The target was 2-deoxyglucose-6-phosphate phosphatase from Clostridia.

Target sequence: MIRAVIFDMDGVLVDSEMLYLNLRYQFAKGKNPEVTLEELYPTVGRSSEGSWGIVAKAVDNGMTWQELLAEYKEKVVVTYPSMDFTEVFRKEAPDVLRKLQEKGLRLALASSNGLAIVEKILRDNGIRDFFEVVVSGESFRKSKPDPEIYIHTAAVLGIDTKDCLVAEDSTAGITAAHLAGMQVAAVIDDRFGFDRSLADFEVEKITDIPDIPILYGKEVSSAKA

Starting minibinder: MSERYAVLEATLRTRSGRPVVFSVAGPDEDAARELLEEALAFAEEYLDDPLVDVEARLVEVRR

Co-folded model of the target and the binder:
């Protein structure tokens, strides 16, 4: 019986991938006005070399991907702490979280970001008090798809991993939750080529999460394919 | 109690891992500390890796 729902933040509660993609786009467009947002979509979810190789190809001004990334860090990344994430916040999130609480489910958040930034985003968007536990993965030895963040989140929440449902969107996050022995609800996002094959449930929007049958406990809905 | 809550920031260290940084919230400081203590007791038995150090401090938050 599921007793807790663990939320990833990026891509699930905030469309931060779009925020970061938009920042890469504005940077690239400043160097080449012909760059389109669509040609940069494949940068999401790649290594620095993979992402910035795509940016370098689009900019096409003779700079290497390393030179472009270095300038981006110097001019753009330094602004991250002052950014306003409310524009990319999924405004339906408070209602989703409230519905899950009303079902008696315990809520936690696990994010790869530093704790200070995560806390700021949750507070600024009025959802911090829904989460009993917020775990920052910034200091972990291993990142997703390694299950470490989810195993530790379950541990500090005080709930066995098999009694947890994770809301995730990315290939790496879904894999991490699966390897942790958790049930996985994948929020469908077809913009970035994510592989959802290891998820137990797929939902079109986070508003569908409270309706996932495994959350009802005593009675399993009649399964129909 | 949606208008008031207490947050504890905690760092959990295990022998084999890097520190885990997390926060716990409750309707007041005593509730948050009780939740933290229960979580640590469970984590010590659940994780096959002994706890070496735990630090926590109150970070009061506003709405």
């Amino acid at each position: 019986m599921i007793r807790a729902v663990i939320f990833d933040m990026d891509g699930v509660l905030v469309d931060s991938e779009m925020l970061y993609l938009n920042l890469r786009y504005q940077f690239a467009k400043g160097k080449n006005p012909e760059v389109t947002l669509e040609e940069l979509y494949p940068t999401v979810g790649r290594s620095s070399e993979g992402s910035w190789g795509i940016v370098a190809k689009a900019v096409d001004n003779g700079m290497t991907w390393q030179e472009l990334l270095a300038e981006y860090k110097e001019k753009v990344v330094v602004t991250y702490p002052s950014m306003d994430f409310t524009e990319v916040f999924r405004k339906e999130a408070p209602d989703v979280l409230r519905k899950l609480q009303e079902k008696g489910l315990r809520l936690a958040l696990a994010s790869s970001n530093g704790l200070a930034i995560v806390e700021k985003i949750l507070r600024d968007n009025g959802i911090r008090d829904f989460f009993e536990v917020v775990v920052s993965g910034e200091s972990f030895r291993k990142s997703k798809p390694d299950p470490e963040i989810y195993i530790h989140t379950a541990a500090v929440l005080g709930i066995d991993t098999k009694d947890c449902l994770v809301a995730e969107d990315s290939t790496a996050g879904i894999t991490a939750a699966h390897l942790a022995g958790m049930q996985v609800a994948a929020v469908i996002d077809d913009r970035f080529g994510f592989d959802r094959s290891l998820a137990d449930f797929e939902v079109e929007k986070i508003t569908d999460i409270p309706d996932i049958p495994i959350l009802y406990g005593k009675e399993v809905s009649s399964a129909k394919a | 109690m949606s208008e008031r809550y207490a947050v504890l920031e905690a760092t959990l260290r295990t022998r084999s891992g890097r520190p885990v940084v997390f926060s716990v919230a409750g309707p007041d400081e005593d509730a948050a500390r009780e939740l933290l203590e229960e979580a640590l007791a469970f984590a010590e038995e659940y994780l096959d890796d002994p706890l070496v150090d735990v630090e926590a401090r109150l970070v009061e938050v506003r709405r």

All structures and outcomes here came from computer prediction, and none was measured in an assay.

Trial 1 changed V to K at position 7, in the binder's first strand, and P to E at position 19, in its second. The starting design had no reliably modelled binding position, so neither old residue had known partners. Due to these substitutions, the interaction was predicted to be reinforced, and the variant became the working design. K7 formed a salt bridge with target E119, despite the like charges of target R123 and R128 nearby. E19 lay against target S139 and made a backbone hydrogen bond to it. Replacing proline frees a backbone NH and usually suits a strand, so either substitution could have helped.

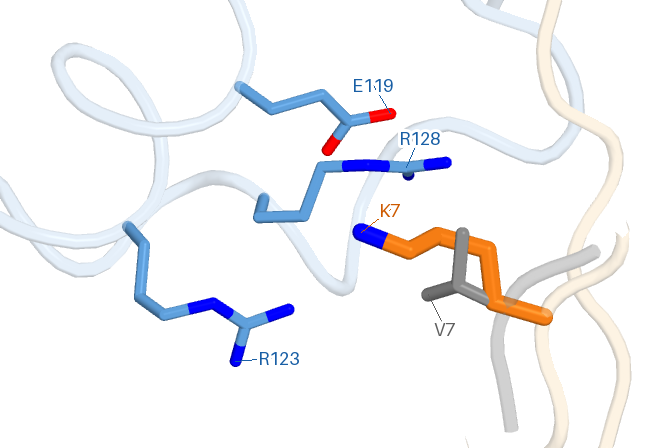
V to K at position 7 with target E119, R123 and R128, showing the old side chain in gray, the new one in orange and target residues in blue. Each close-up shows one of several predicted models, with close polar atoms joined by dashes; the text goes by what most predictions agree on, which may be fewer bonds.

Trial 2 changed S to V at position 2 and F to Y at position 42. Loop residue S2 had only grazed target D129, while F42, on the binder's helix, had rested on target A155, G158 and I159. This variant, set against the working design, was a far weaker predicted binder. It could no longer be placed on the target with confidence. A hydroxyl might fit poorly on that largely nonpolar patch, though the valine could also have been responsible.

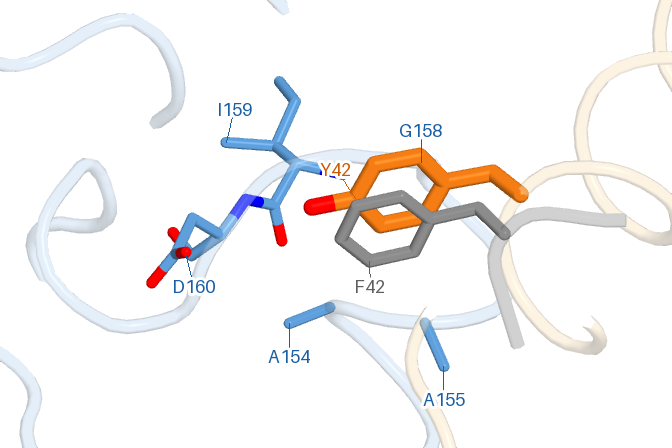
F to Y at position 42, with target A154, A155, G158, I159 and D160.

Trial 3 made two substitutions in the helix, A to I at position 39 and Y to K at position 46. A39 had touched target V156, and Y46 had lain against target D160 and T161, hydrogen bonding to both. For predicted binding, the pair was highly detrimental, and no dependable complex emerged. Isoleucine may have crowded a spot sized for alanine, or lysine may have been a poor stand-in for tyrosine's ring and hydroxyl.

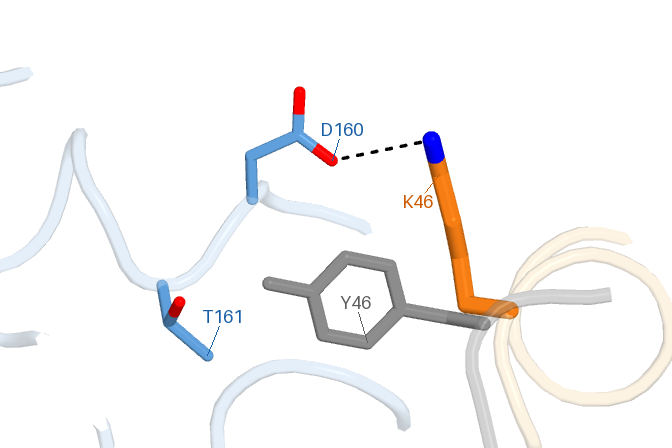
Y to K at position 46, with target D160 and T161.

Trial 4 changed F to G at position 22, where the ring had reached from the second strand to target V135 and V156. With this substitution, the modelled interaction was severely undermined, and the binder's placement became uncertain. Glycine removes the whole hydrophobic side chain and tends to destabilize strands, so both packing and backbone shape probably suffered.

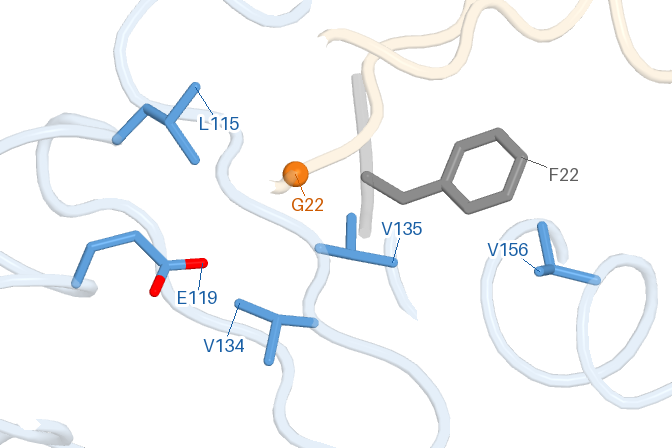
F to G at position 22, with target L115, E119, V134, V135 and V156.

Trial 5 changed L to R at position 35, a helix site that had contacted target E132. The R35 variant was predicted to bind more strongly than the working design, and it took over that role. The arginine also leaned on E132, without forming a salt bridge. A long, positive side chain plausibly suited this acidic neighbor better than leucine did, although the contacts alone did not explain the gain.

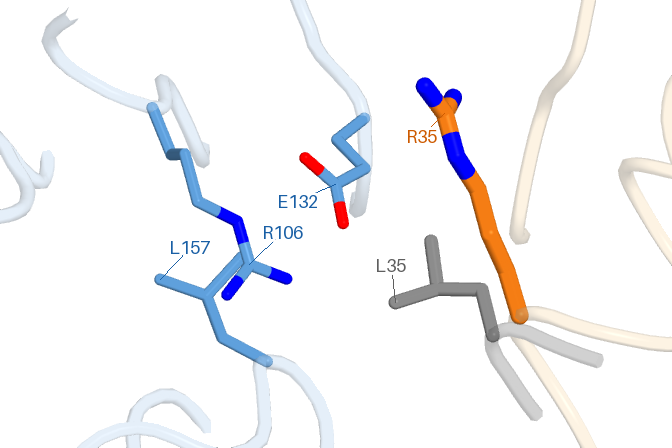
L to R at position 35, with target R106, E132 and L157.

Trial 6 changed E to D at position 19 and V to L at position 20. E19 had its packing and backbone hydrogen bond with target S139, and V20 had nestled against target F140 and H152. For computed binding, the combination was very harmful, leaving no trustworthy arrangement of the two chains. Aspartate is shorter than glutamate and less at home in strands, while leucine is bulkier than valine and lacks its strand-favoring beta branch. Either might have disturbed this stretch.

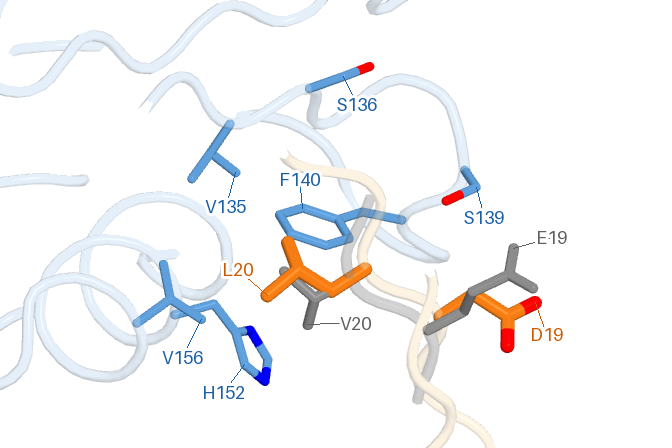
V to L at position 20 and E to D at position 19, with target V135, S136, S139, F140, H152 and V156.

Trial 7 changed only E to L at position 19, again the residue beside target S139. As a result, the predicted interaction was greatly weakened. L19 kept the backbone hydrogen bond but no longer packed against the serine. Elsewhere, binder R35 and E60 gained salt bridges with target E132 and R123, respectively, while binder R62 came near the like charge of R123. A greasy side chain may have been ill-suited to this polar loop residue, and the extra salt bridges evidently did not compensate.

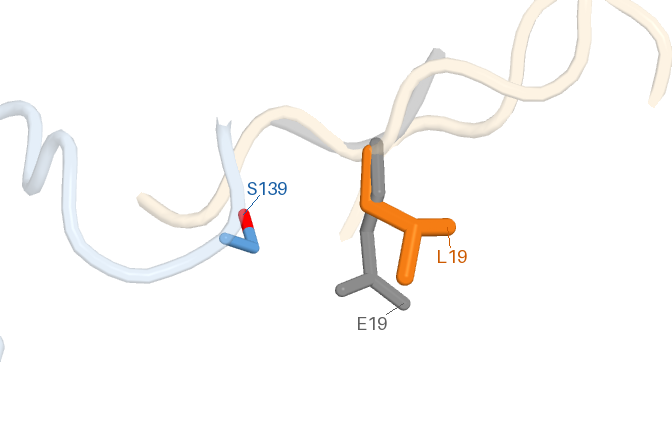
E to L at position 19, with target S139.

Trial 8 changed F to W at position 22 and S to D at position 23. F22 had covered target V135 and V156. S23 had touched target L115, hydrogen bonded to target E119 and R128, and paired backbone to backbone with the target's strand at V134. Relative to the working design, this variant was a much poorer predicted binder, with no settled position on the target. Tryptophan may have been too large, and aspartate would have brought a negative charge close to E119.

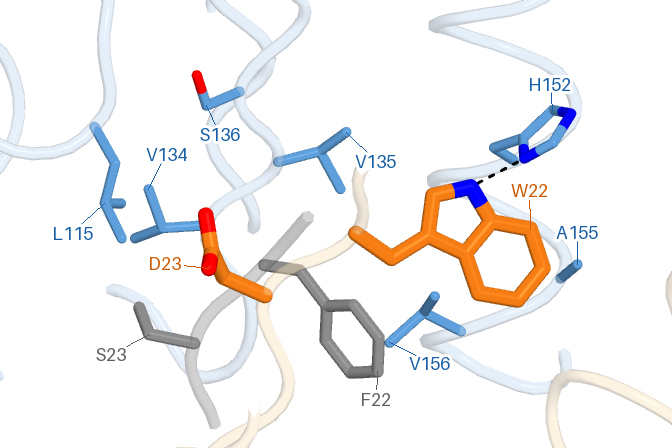
S to D at position 23 and F to W at position 22, with target L115, V134, V135, S136, H152, A155 and V156.

Trial 9 changed R to K at position 62, in the third strand, where arginine had formed a salt bridge with target D129. For modelled binding, the substitution was strongly detrimental. K62 made no persistent contact with the target. Since the charge was unchanged, the salt bridge probably depended on arginine's longer reach and broad guanidinium group.

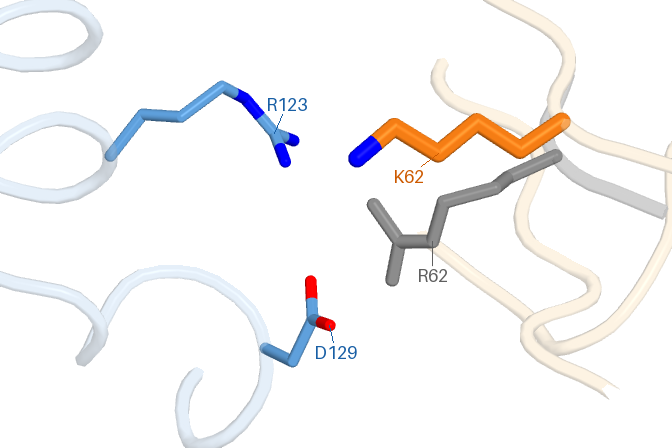
R to K at position 62, with target R123 and D129.

Trial 10 changed E to H at position 19 and A to S at position 25. E19 had engaged target S139, and A25 had shared a backbone hydrogen bond with target E132. Due to this pair, the interaction was predicted to be badly undermined. Yet H19 kept both kinds of contact with S139, and S25 kept its backbone pairing while adding a hydrogen bond to the backbone of target F131. Binder R18 also gained contact with target H152. These contacts did not account for the decline, although every variant that replaced E19 had fared poorly, hinting that the glutamate itself mattered.

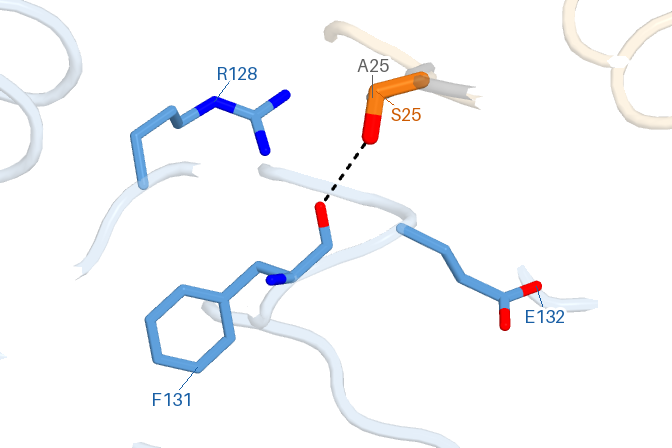
A to S at position 25, with target R128, F131 and E132.

Trial 11 changed F to H at position 42, the ring spanning target A155, G158 and I159. The H42 variant was expected to bind far more weakly than the working design. Of those partners, histidine kept only G158. Binder Y46, a helical turn away, picked up target A155 but lost its packing against D160 and a hydrogen bond to T161. The smaller, more polar ring apparently covered the patch poorly and unsettled its neighbor as well.

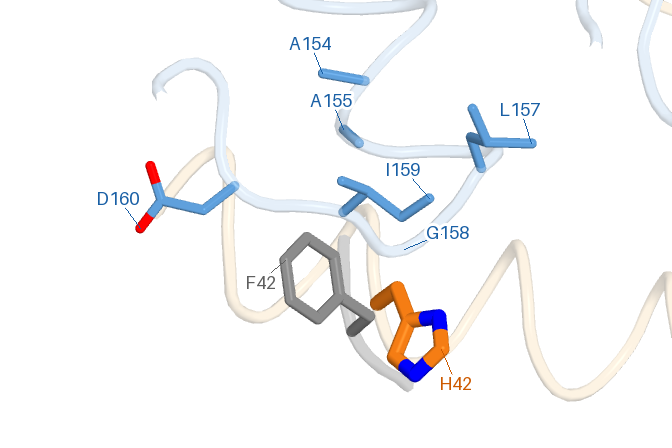
F to H at position 42, with target A154, A155, L157, G158, I159 and D160.

Trial 12 changed Y to F at position 5 and F to L at position 42. Y5, in the first strand, had lain against target D129, and F42 had occupied the patch around target A155 and I159. For predicted binding, these substitutions were very damaging, and the model found no convincing complex. Leucine lacks a flat aromatic face, and losing tyrosine's hydroxyl left a less polar group beside an aspartate. Their effects could not be separated.

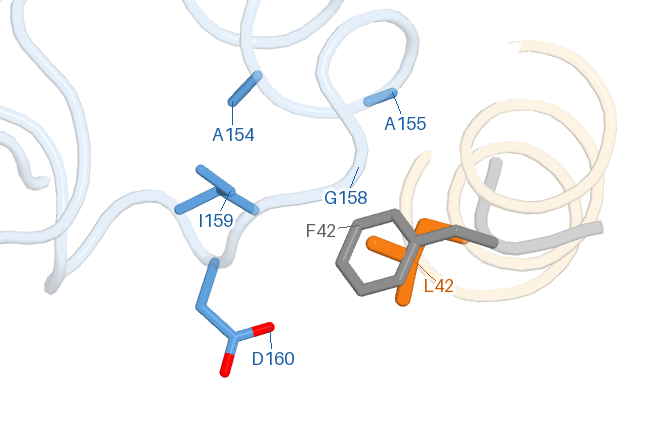
F to L at position 42, with target A154, A155, G158, I159 and D160.

Trial 13 changed F to W at position 22 on its own, at the contact with target V135 and V156. Owing to this substitution, the computed interaction was sharply weakened, and the binding position became unreliable. Tryptophan was therefore enough to cause a large loss without the aspartate of trial 8. Taken with the glycine result, this suggested a hydrophobic space that needed filling but had little room beyond phenylalanine.

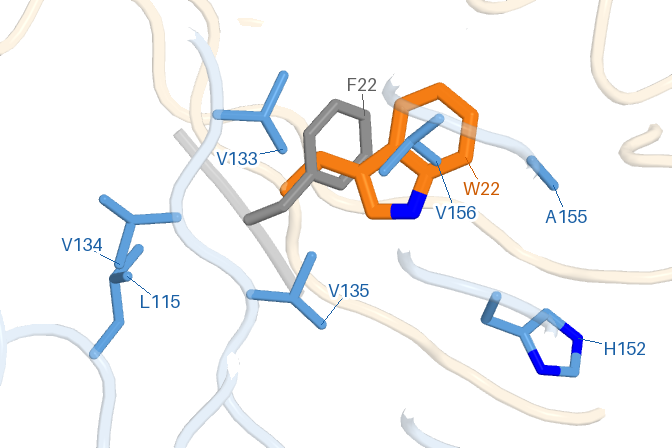
F to W at position 22, laid onto the earlier design's pose, with target L115, V133, V134, V135, H152, A155 and V156.

Trial 14 changed F to M at position 42, again over target A155, G158 and I159. Compared with the working design, the M42 variant was a far weaker predicted binder and had no well-defined placement. Methionine is hydrophobic and similar in bulk, so greasiness alone seemed insufficient. A preference for a rigid, flat, nonpolar ring would fit all the variants tried here.

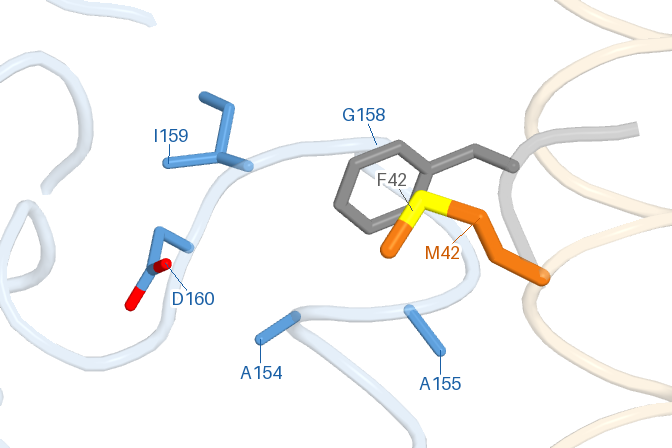
F to M at position 42, with target A154, A155, G158, I159 and D160.

Trial 15 changed R to Q at position 18, in the second strand, where arginine had formed a salt bridge with target E148. For predicted binding, the substitution was highly beneficial, and this variant became the working design. Q18 gave up the salt bridge, settled against target F140 and hydrogen bonded to target R141. A neutral amide could probably partner R141 where another arginine would have been repelled.

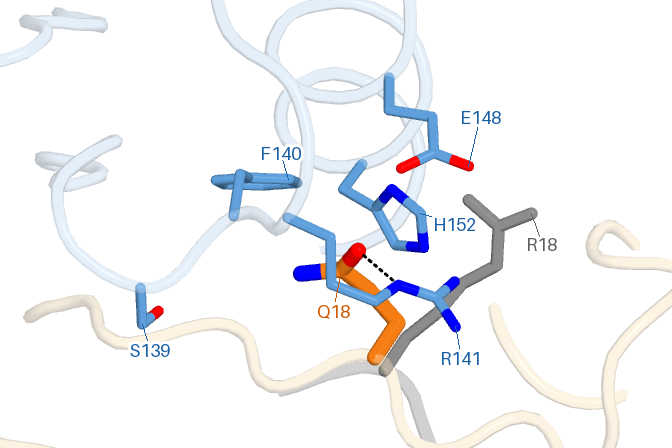
R to Q at position 18, with target S139, F140, R141, E148 and H152.

Trial 16 changed L to R at position 47, a loop residue just past the helix that had rested against target H152 and A155. Due to this substitution, the modelled interaction was heavily undermined, and no credible binding position remained. Unlike position 35, where the same exchange had faced a glutamate, this site probably needed compact nonpolar packing.

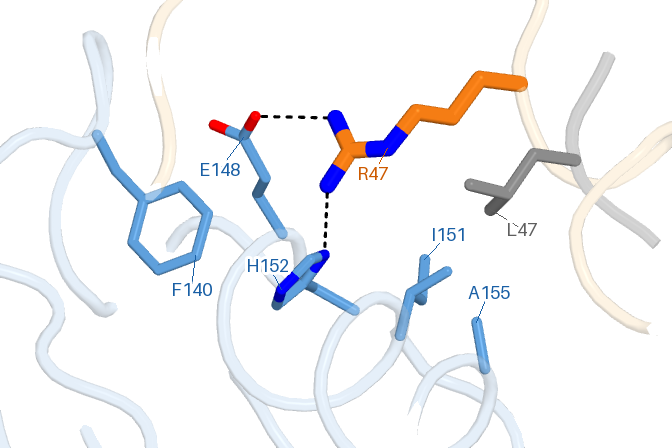
L to R at position 47, with target F140, E148, I151, H152 and A155.

Trial 17 changed Q back to R at position 18 and S to T at position 23. Q18 had contacted target F140 and R141, while S23 had hydrogen bonded to target E119, R128 and the backbone of V134. This variant, set against the working design, was predicted to bind much more weakly. T23 kept those hydrogen bonds and added packing against target L115 and E119. R18 regained the salt bridge with target E148 and touched H152, but it sat near the like charge of R141, and binder S16 lost its backbone hydrogen bond to that residue. Given trial 15, the arginine was the likelier cause, and threonine's own effect stayed unknown.

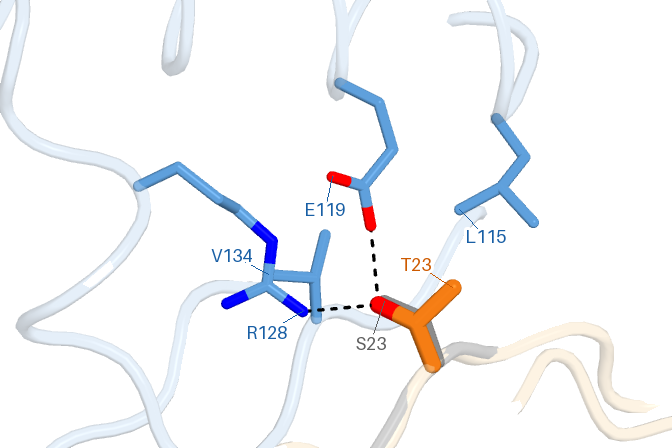
S to T at position 23, with target L115, E119, R128 and V134.

The best design overall came from trial 15. It carried V to K at position 7, R to Q at position 18, P to E at position 19 and L to R at position 35. It had a confidently modelled interface and was predicted to bind far better than the start.

Final sequence: MSERYAKLEATLRTRSGQEVVFSVAGPDEDAARERLEEALAFAEEYLDDPLVDVEARLVEVRR

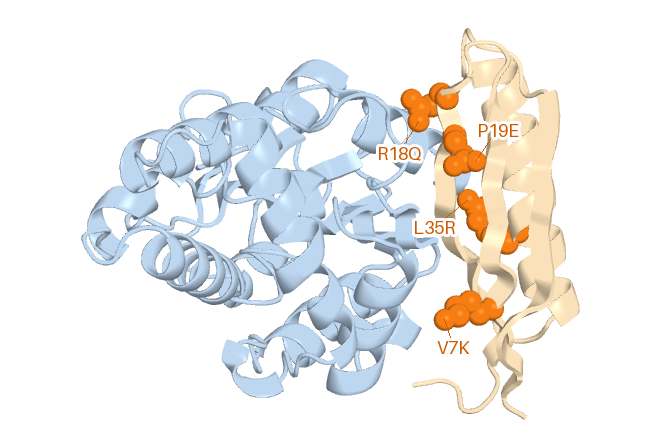
The whole final complex, with the target in pale blue, the binder in pale orange and the side chains that differ from the start as orange spheres.

For this target, the predictions favored a binder strand running along the target's own, with the backbones of binder V21, S23 and A25 bonded to target S136, V134 and E132. Beside that pairing, they favored closely fitted nonpolar side chains: phenylalanine at position 22 against target V135 and V156, phenylalanine at position 42 over target A155, G158 and I159, and leucine at position 47 against target H152 and A155. Binder V20, A39 and Y46 extended this surface, though they were only changed in pairs, so the case for keeping each was less certain.

At the polar edges, the predictions favored neutral glutamine at position 18 by target R141, glutamate at position 19 by target S139, and arginine at positions 35 and 62 by target E132 and D129. Lysine at position 7 and a small hydroxyl at position 23 were plausible partners for target E119, though neither was tested alone. The predictions argued against resizing either phenylalanine or making it more polar, placing arginine at position 18 or 47, and putting leucine at position 19. They also warned against assuming that lysine can replace arginine, or that an added salt bridge means a better design.